Biochemist: The target's only tryptophan sits in its C-terminal helix, at the site this antibody Fv covers. The target is a BolA family protein from Methylotenera: MLSAQQLETYITQNLACDYIKVLGDDGTHFEAVIVSPEFVGKTMIKQHQLVYAALGDRMRAEIHALSMRTLTPEAWLKLQGGN

The starting Fv is: VH: EVQLQQSGPELVQPGASVKISCKTSGYSFTSDIMHWVKQSHGKSLEWIGGILGYNGKTSYKQSFKDKATLTVDKSSSTAYMELNSLTSEDSAVYYCATNNWEYWGQGTLVTVSA VL: DILLTQSPAILSVSPGERVSFSCRASQSVGKYLHWFQQRINGSPRLLIEYAKSLQSGIPSRFSGSGSGTDFTLTINSVESEDIADYYCQQTDSGPATFGSGTKLEIK

The predicted pose of the binder on its target:
């Protein structure tokens, strides 16, 4: 069974993260908050593609659903203030 | 181990300013947000704002935009908050905290005397 | 700003009892609700992130549940060291906000 901690490890090994948290109690449905400077200048679709690339193709079969909030460091800071 | 050491308590007069320091050790300061929080006596915690350590960009709760100024000194790994034009309503304990809220400073008591 | 209402304001229990703390948000915050402990003269201590995720070093007697607007922190067998104020916090929508707090007393 795939764990949230395993996903965090796989992602951070291949994507620079200022902050990451993966949640998933059932081993197949996951939610993530990922803050990375590598997201700067990229659309949400491109940001999500970077996360999936960090996980590798074989991980797709083990993850039933992954909901992601992807943010640049500045976007993360602005979110804290509501601006 | 991560530690946030805040400057000591302040007793000040109305209309004055105070600058609180938060010195960090045990982690990289450059990519982390430092949060600042107010806790008035007998009241809950209130987010003041945050600062991104590597470029000094800030975000403030609207009610604190004209009250608080956040800065960082990367060479000393120290974050600062300056509170201006103090009134009795500013008497509180002020905390700094790391981006993930896991580590907090010990708090700085500010007392504004009449 | 999202208002977090905690109830009751004071819980008074005996050692070994199960206790639950309630936090209600004025609008959905999804799972972006966190719990803190603050002992007298102490700084806030993060107990639970994202409604249910127990922080490293926090005793397993603490647990969290809920999503959306209604959240619960539970201590399944209260110990004397648990005397503290407990706060919920949301980070779904800025500014980050904290609940009014619940004081835990031991009889």
């Amino acid at each position: 069974m795939l764990s949230a901690q395993q996903l965090e490890t796989y992602i951070t090994q291949n994507l620079a993260c200022d902050y990451i948290k993966v949640l998933g109690d059932d081993g197949t449905h996951f939610e993530a908050v990922i803050v990375s400077p590598e997201f700067v200048g990229k659309t949400m679709i491109k940001q999500h593609q970077l996360v999936y690339a960090a996980l590798g193709d074989r991980m797709r079969a083990e993850i039933h659903a992954l909901s992601m909030r992807t943010l640049t460091p500045e976007a993360w800071l602005k979110l804290q203030g509501g601006n | 181990e991560v530690q946030l050491q805040q400057s000591g308590p302040e007793l000040v007069q109305p209309g004055a300013s105070v600058k609180i320091s938060c010195k960090t050790s045990g982690y990289s300061f450059t990519s982390d947000i430092m949060h600042w929080v107010k806790q008035s006596h007998g009241k809950s915690l209130e987010w003041i704002g945050g600062i991104l350590g590597y470029n000094g960009k800030t975000s403030y709760k609207q009610s604190f935009k004209d009250k608080a100024t956040l800065t960082v000194d990367k060479s000393s790994s120290t974050a600062y908050m300056e509170l201006n034009s103090l009134t009795s309503e500013d008497s509180a304990v002020y905390y700094c905290a790391t981006n993930n809220w896991e580590y907090w400073g010990q708090g700085t008591l500010v007392t504004v005397s009449a | 700003d999202i208002l977090l209402t905690q109830s009751p304001a004071i819980l008074s229990v005996s050692p070994g009892e199960r206790v639950s703390f309630s936090c209600r948000a004025s609008q959905s915050v999804g799972k972006y609700l966190h719990w803190f402990q603050q002992r007298i003269n102490g700084s806030p201590r993060l107990l639970i992130e994202y409604a249910k995720s127990l922080q490293s070093g926090i005793p397993s007697r603490f647990s969290g549940s809920g999503s959306g607007t209604d959240f619960t922190l539970t201590i399944n067998s209260v110990e004397s060291e648990d005397i503290a104020d407990y706060y919920c916090q949301q980070t779904d929508s800025g500014p980050a906000t904290f609940g009014s707090g619940t004081k835990l007393e031991i009889k």

How do they meet?

Structural biologist: Every structure and binding effect here comes from computation, and none is an experimental observation. Numbering is sequential along each chain, with H: for heavy, L: for light and no prefix for the target. The heavy chain covers the helix around Trp76, Leu77 and Gln80. The light chain reaches the helix end and the strands bearing Tyr19, Lys21 and Arg69.

Biochemist: What does the first step, H:I51L/L:Y50F/L:S53K, do?

Structural biologist: It ranks level with the start, which remains the running best. In CDR-L2, phenylalanine keeps contact with Lys21 and Leu23 but loses the tyrosine's hydrogen bond to Tyr19. L:Lys53 replaces a hydrogen bond to Lys21 with a nearby like charge, while H:51 still only grazes Leu77. These contacts don't explain the tie.

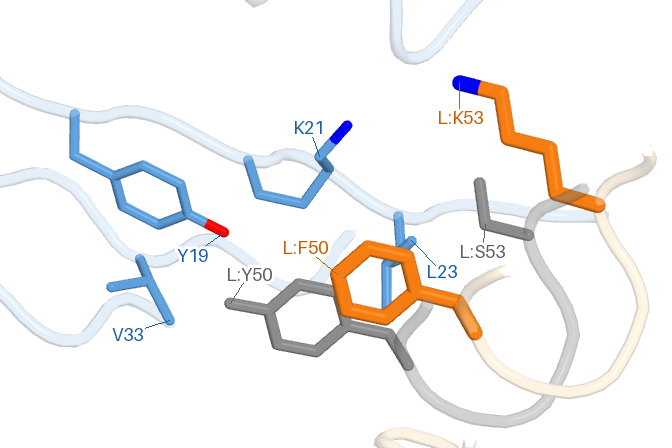
L:Y50F/L:S53K beside Tyr19, Lys21, Leu23 and Val33, with old side chains gray, new ones orange and target residues blue. In every panel, a dashed line is a polar contact in that particular model; some don't hold up in repeat predictions, and the text doesn't count them.

Biochemist: And L:S53N/L:D92E/L:G94R?

Structural biologist: That ranks far worse, with no reliable binding arrangement predicted. The originals bond to Lys21, Arg69 and the Leu79 backbone, respectively. Arginine may crowd the helix end, or the longer acid may misalign the Arg69 salt bridge, but the mutations can't be separated.

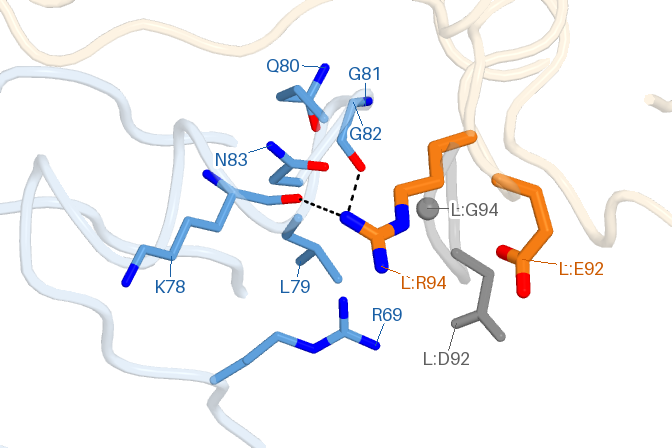
L:G94R/L:D92E with Arg69 and the stretch from Lys78 to Asn83.

Biochemist: How about H:F29S/H:D32N/L:G94A?

Structural biologist: The score is about the same, so the start stays. In CDR-H1, H:Asn32 gains a hydrogen bond to Asp18, while H:29 has no lasting contact either way. L:Ala94 trades the Leu79 backbone bond for packing against Gly81 and Gly82, and H:Asn99 loses its bond to Trp76. Gains and losses may cancel.

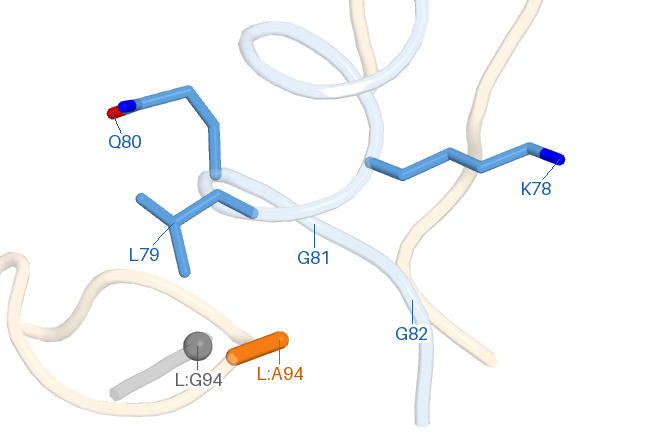
L:G94A beside Lys78 through Gly82.

Biochemist: What about L:T91N alone?

Structural biologist: It ties with the start and is not kept. The CDR-L3 threonine has no consistent contact, and asparagine only brushes Trp76, Leu79 and Gln80. Elsewhere, H:Ser59 bonds to Asn83 and L:Lys52 pairs with Asp25, but L:Gly94 loses its backbone bond.

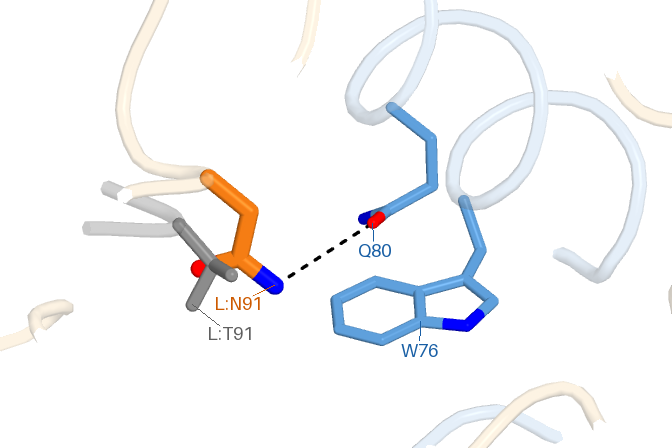
L:T91N near Trp76 and Gln80.

Biochemist: What comes of H:I33L?

Structural biologist: It is superior by the score and becomes the running best. Isoleucine in this CDR-H1 position rests against Trp76 and Leu77. Leucine keeps only Leu77, while H:Asn99 now packs against Trp76 and L:Ala96 loses its backbone bond to Gln80. Moving the side chain's branch outward may suit the helix, though the contacts show no obvious gain.

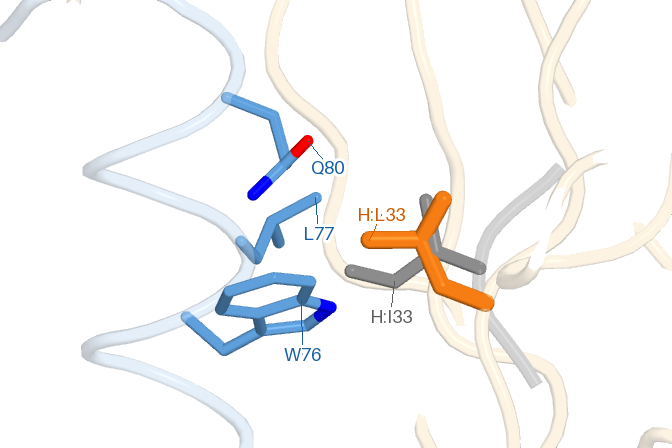
H:I33L with Trp76, Leu77 and Gln80.

Biochemist: On that background, how does H:S59E/L:E49R/L:Y50P fare?

Structural biologist: Far worse, and the model cannot place the Fv with confidence. H:Ser59 normally touches Leu77 and bonds to the Gly81 backbone, where glutamate may not fit. Arginine reverses the charge that pairs with Lys21, and proline removes the ring that bonds to Tyr19. Any of these could be responsible.

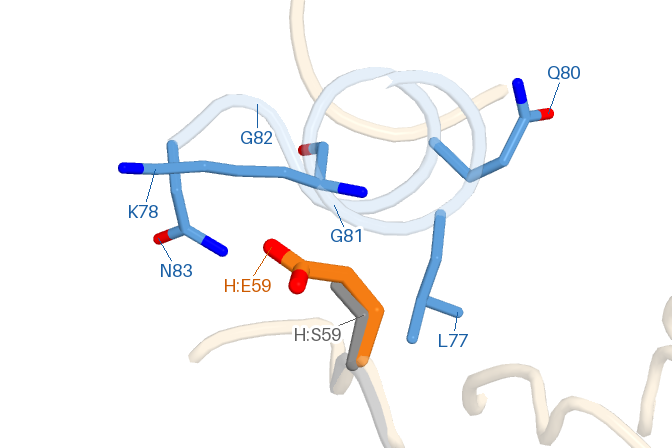
H:S59E, overlaid on the earlier design's pose, with Leu77, Lys78 and Gln80 through Asn83.

Biochemist: And H:L33G/L:K31P/L:Y32G?

Structural biologist: It is far inferior by the score, with no dependable complex. The mutations remove the leucine against Leu77 and, in CDR-L1, the lysine paired with Glu31 and the ring against Val33. Glycine and proline probably leave gaps and may reshape the loops.

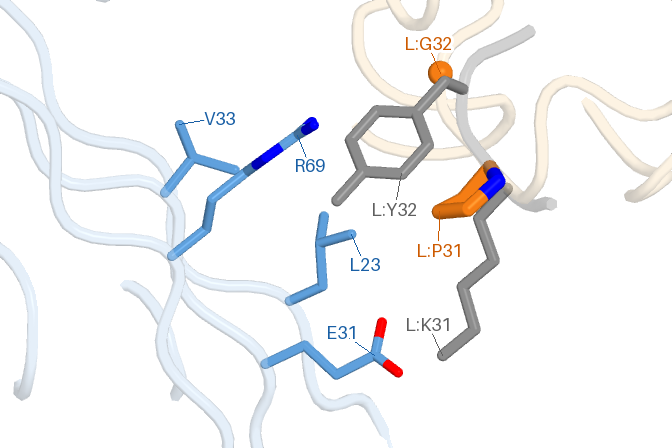
L:K31P/L:Y32G with Leu23, Glu31, Val33 and Arg69.

Biochemist: What happens with L:E49F?

Structural biologist: It ranks worse. This framework glutamate forms a salt bridge with Lys21. Phenylalanine lies against Lys21 and Leu23 but offers no charge, which suggests that the ion pair is worth more here than extra hydrophobic contact.

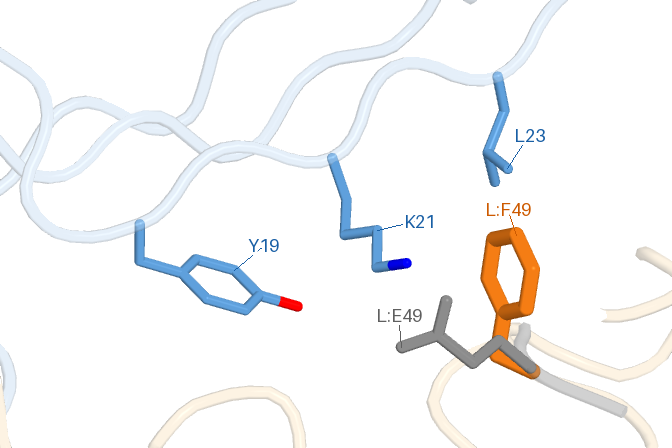
L:E49F beside Tyr19, Lys21 and Leu23.

Biochemist: Where does H:L33D/H:L52F/L:S53N land?

Structural biologist: Far below the running best, without a credible docking position. Both leucines cover Leu77, and H:Leu52 in CDR-H2 also meets Pro73 and Glu74. A charge or a bulky ring may suit that patch poorly. L:Ser53 makes only glancing contact in the running best, but its replacement can't be cleared.

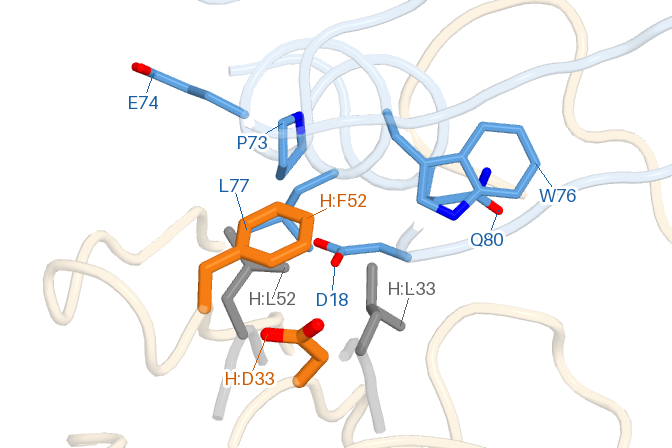
H:L52F/H:L33D with Asp18, Pro73, Glu74, Trp76, Leu77 and Gln80.

Biochemist: What about L:Y50W?

Structural biologist: It ranks about equal, so tyrosine stays. Tryptophan gives up the Tyr19 hydrogen bond, keeps Lys21 and Leu23, and adds Val33. Together with the earlier phenylalanine, this suggests that the strand surface accepts various aromatic rings.

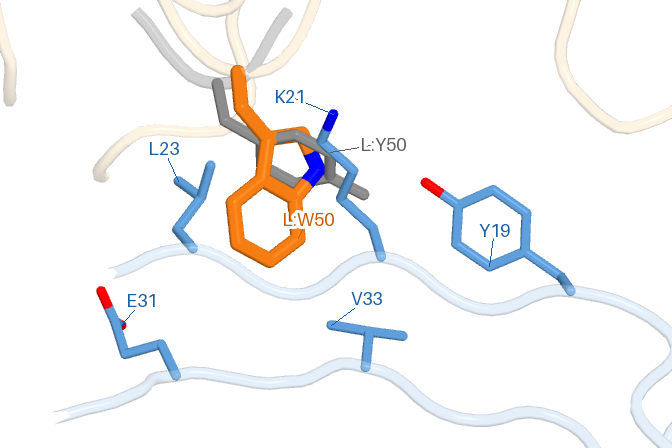
L:Y50W with Tyr19, Lys21, Leu23, Glu31 and Val33.

Biochemist: And H:H35S/L:S53D/L:G94H?

Structural biologist: That is inferior by the score, despite new contacts. L:Asp53 pairs with Lys21, L:His94 bonds to the backbone of Lys78, Gly81 and Gly82, and H:Trp101 bonds to Gln80. However, serine loses H:His35's packing against Gln80, and the bonds from H:Asn55 to Glu74 and H:Asn99 to Trp76 disappear. Those losses along the helix may outweigh the gains.

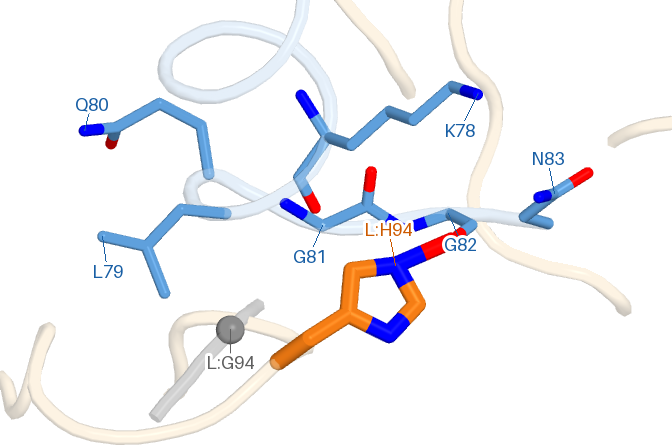
L:G94H beside Lys78 through Asn83.

Biochemist: How does H:D32N/H:G53M/H:N99G do?

Structural biologist: It ranks better and takes over as the running best. H:Asp32 scarcely reaches Asp18, whereas neutral asparagine bonds to it, plausibly also easing repulsion. Glycine in CDR-H3 gives up the Trp76 bond but may make room, since H:Leu33 now packs against that ring. H:Met53, like the glycine it replaces, has no stable contact. H:D32N also appeared in a tie, so it can't simply take the credit.

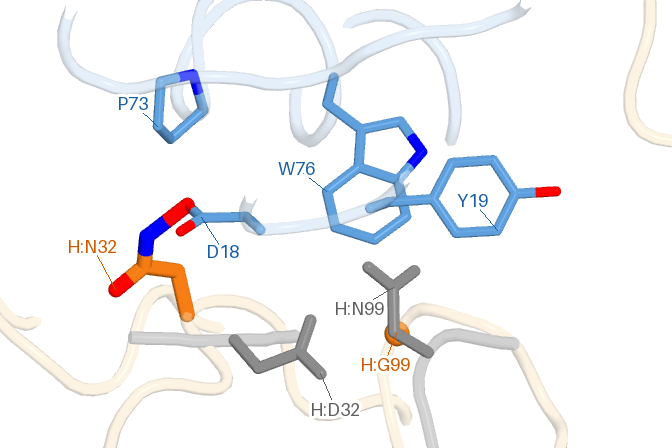
H:N99G/H:D32N with Asp18, Tyr19, Pro73 and Trp76.

Biochemist: What follows from H:G50D/H:L52E/H:N55A?

Structural biologist: It ranks far worse, and the predicted placement is unreliable. Two acids replace a glycine that skims Leu77 and the leucine covering Pro73, Glu74 and Leu77, while alanine removes a hydrogen bond to Glu74. Negative charge probably suits neither the hydrophobic patch nor its glutamate.

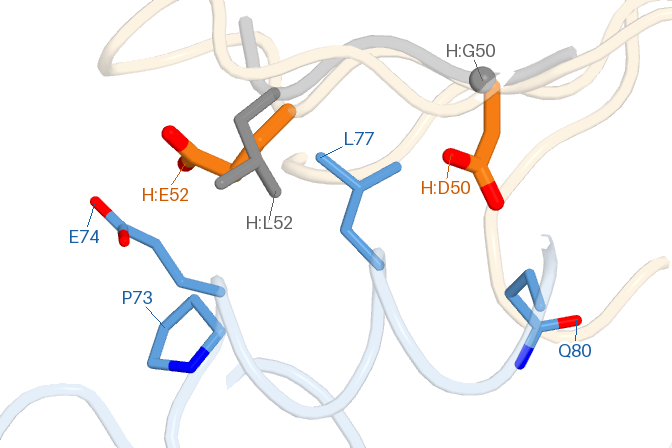
H:L52E/H:G50D, overlaid on the earlier design's pose, with Pro73, Glu74, Leu77 and Gln80.

Biochemist: And H:G50L/H:I51L/L:G94L?

Structural biologist: Far inferior by the score, again with no trustworthy complex. H:Gly50 and H:Ile51 lie at the edge of Leu77, and L:Gly94 bonds to the Leu79 backbone. H:I51L was tolerated in the first step, so crowding at one or both glycine sites seems likelier.

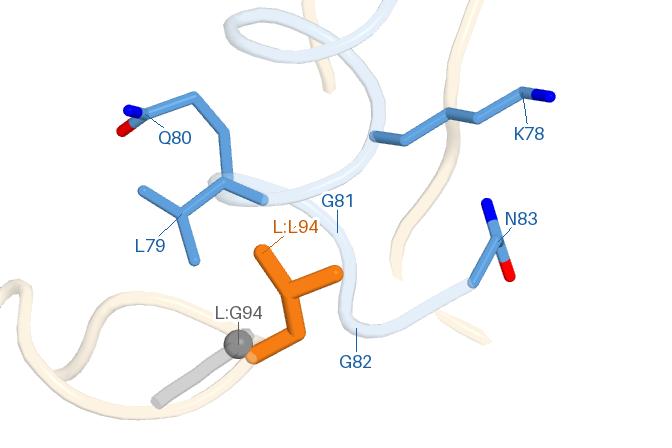
L:G94L, overlaid on the earlier design's pose, with Lys78 through Asn83.

Biochemist: What does H:F29S/H:W101Y/L:G94A give?

Structural biologist: It is superior by the score and is kept. H:Ser29 bonds to the backbone of Cys17 and Asp18, where phenylalanine had no regular contact. In CDR-H3, tyrosine hydrogen-bonds to Gln80, which tryptophan hardly touched. L:Ala94 exchanges its backbone bond for packing against Leu79 and Gly81. H:F29S and L:G94A were part of an earlier tie, so the tyrosine or the changed background may matter.

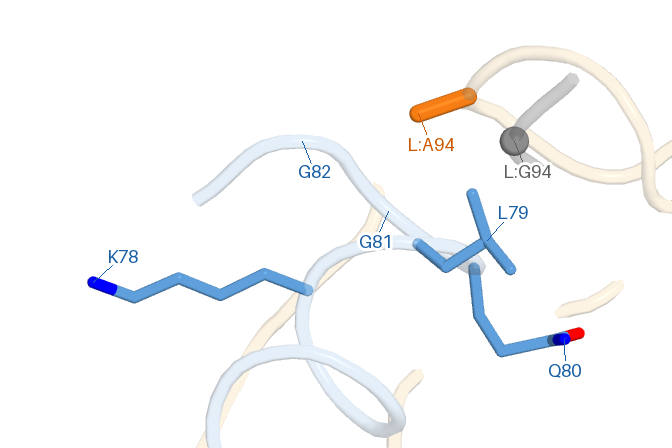
L:G94A against Lys78 through Gly82.

Biochemist: Which design is best overall?

Structural biologist: That last one, which ranks far better than the start and has a confidently predicted interface. It carries H:F29S/H:D32N/H:I33L/H:G53M/H:N99G/H:W101Y/L:G94A: VH: EVQLQQSGPELVQPGASVKISCKTSGYSSTSNLMHWVKQSHGKSLEWIGGILMYNGKTSYKQSFKDKATLTVDKSSSTAYMELNSLTSEDSAVYYCATGNYEYWGQGTLVTVSA VL: DILLTQSPAILSVSPGERVSFSCRASQSVGKYLHWFQQRINGSPRLLIEYAKSLQSGIPSRFSGSGSGTDFTLTINSVESEDIADYYCQQTDSAPATFGSGTKLEIK

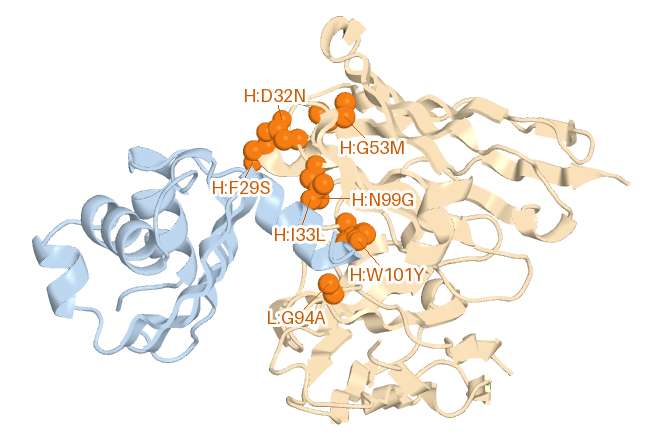
The final complex, with the target pale blue, the binder pale orange and side chains that differ from the start as orange spheres.

Biochemist: So what does this target want from a binder?

Structural biologist: The predictions favor aliphatic cover for the helix, with leucines at H:33 and H:52 over Pro73, Trp76 and Leu77. Gln80 is held by H:His35, H:Trp47, H:Tyr101 and the L:Ala96 backbone. Small, neutral hydrogen-bonding residues at H:29 and H:32 suit Asp18, though they succeeded only alongside other mutations.

On the strands, the models favor an aromatic ring at L:50 and complementary charges: L:Glu49 for Lys21, L:Asp92 for Arg69 and L:Lys31 for Glu31. They disfavor trading the L:49 acid for a hydrophobic ring. Judging from combined mutations, they also argue against acids near Leu77, glycine or proline in place of contacting side chains, and bulk at H:50 or L:94.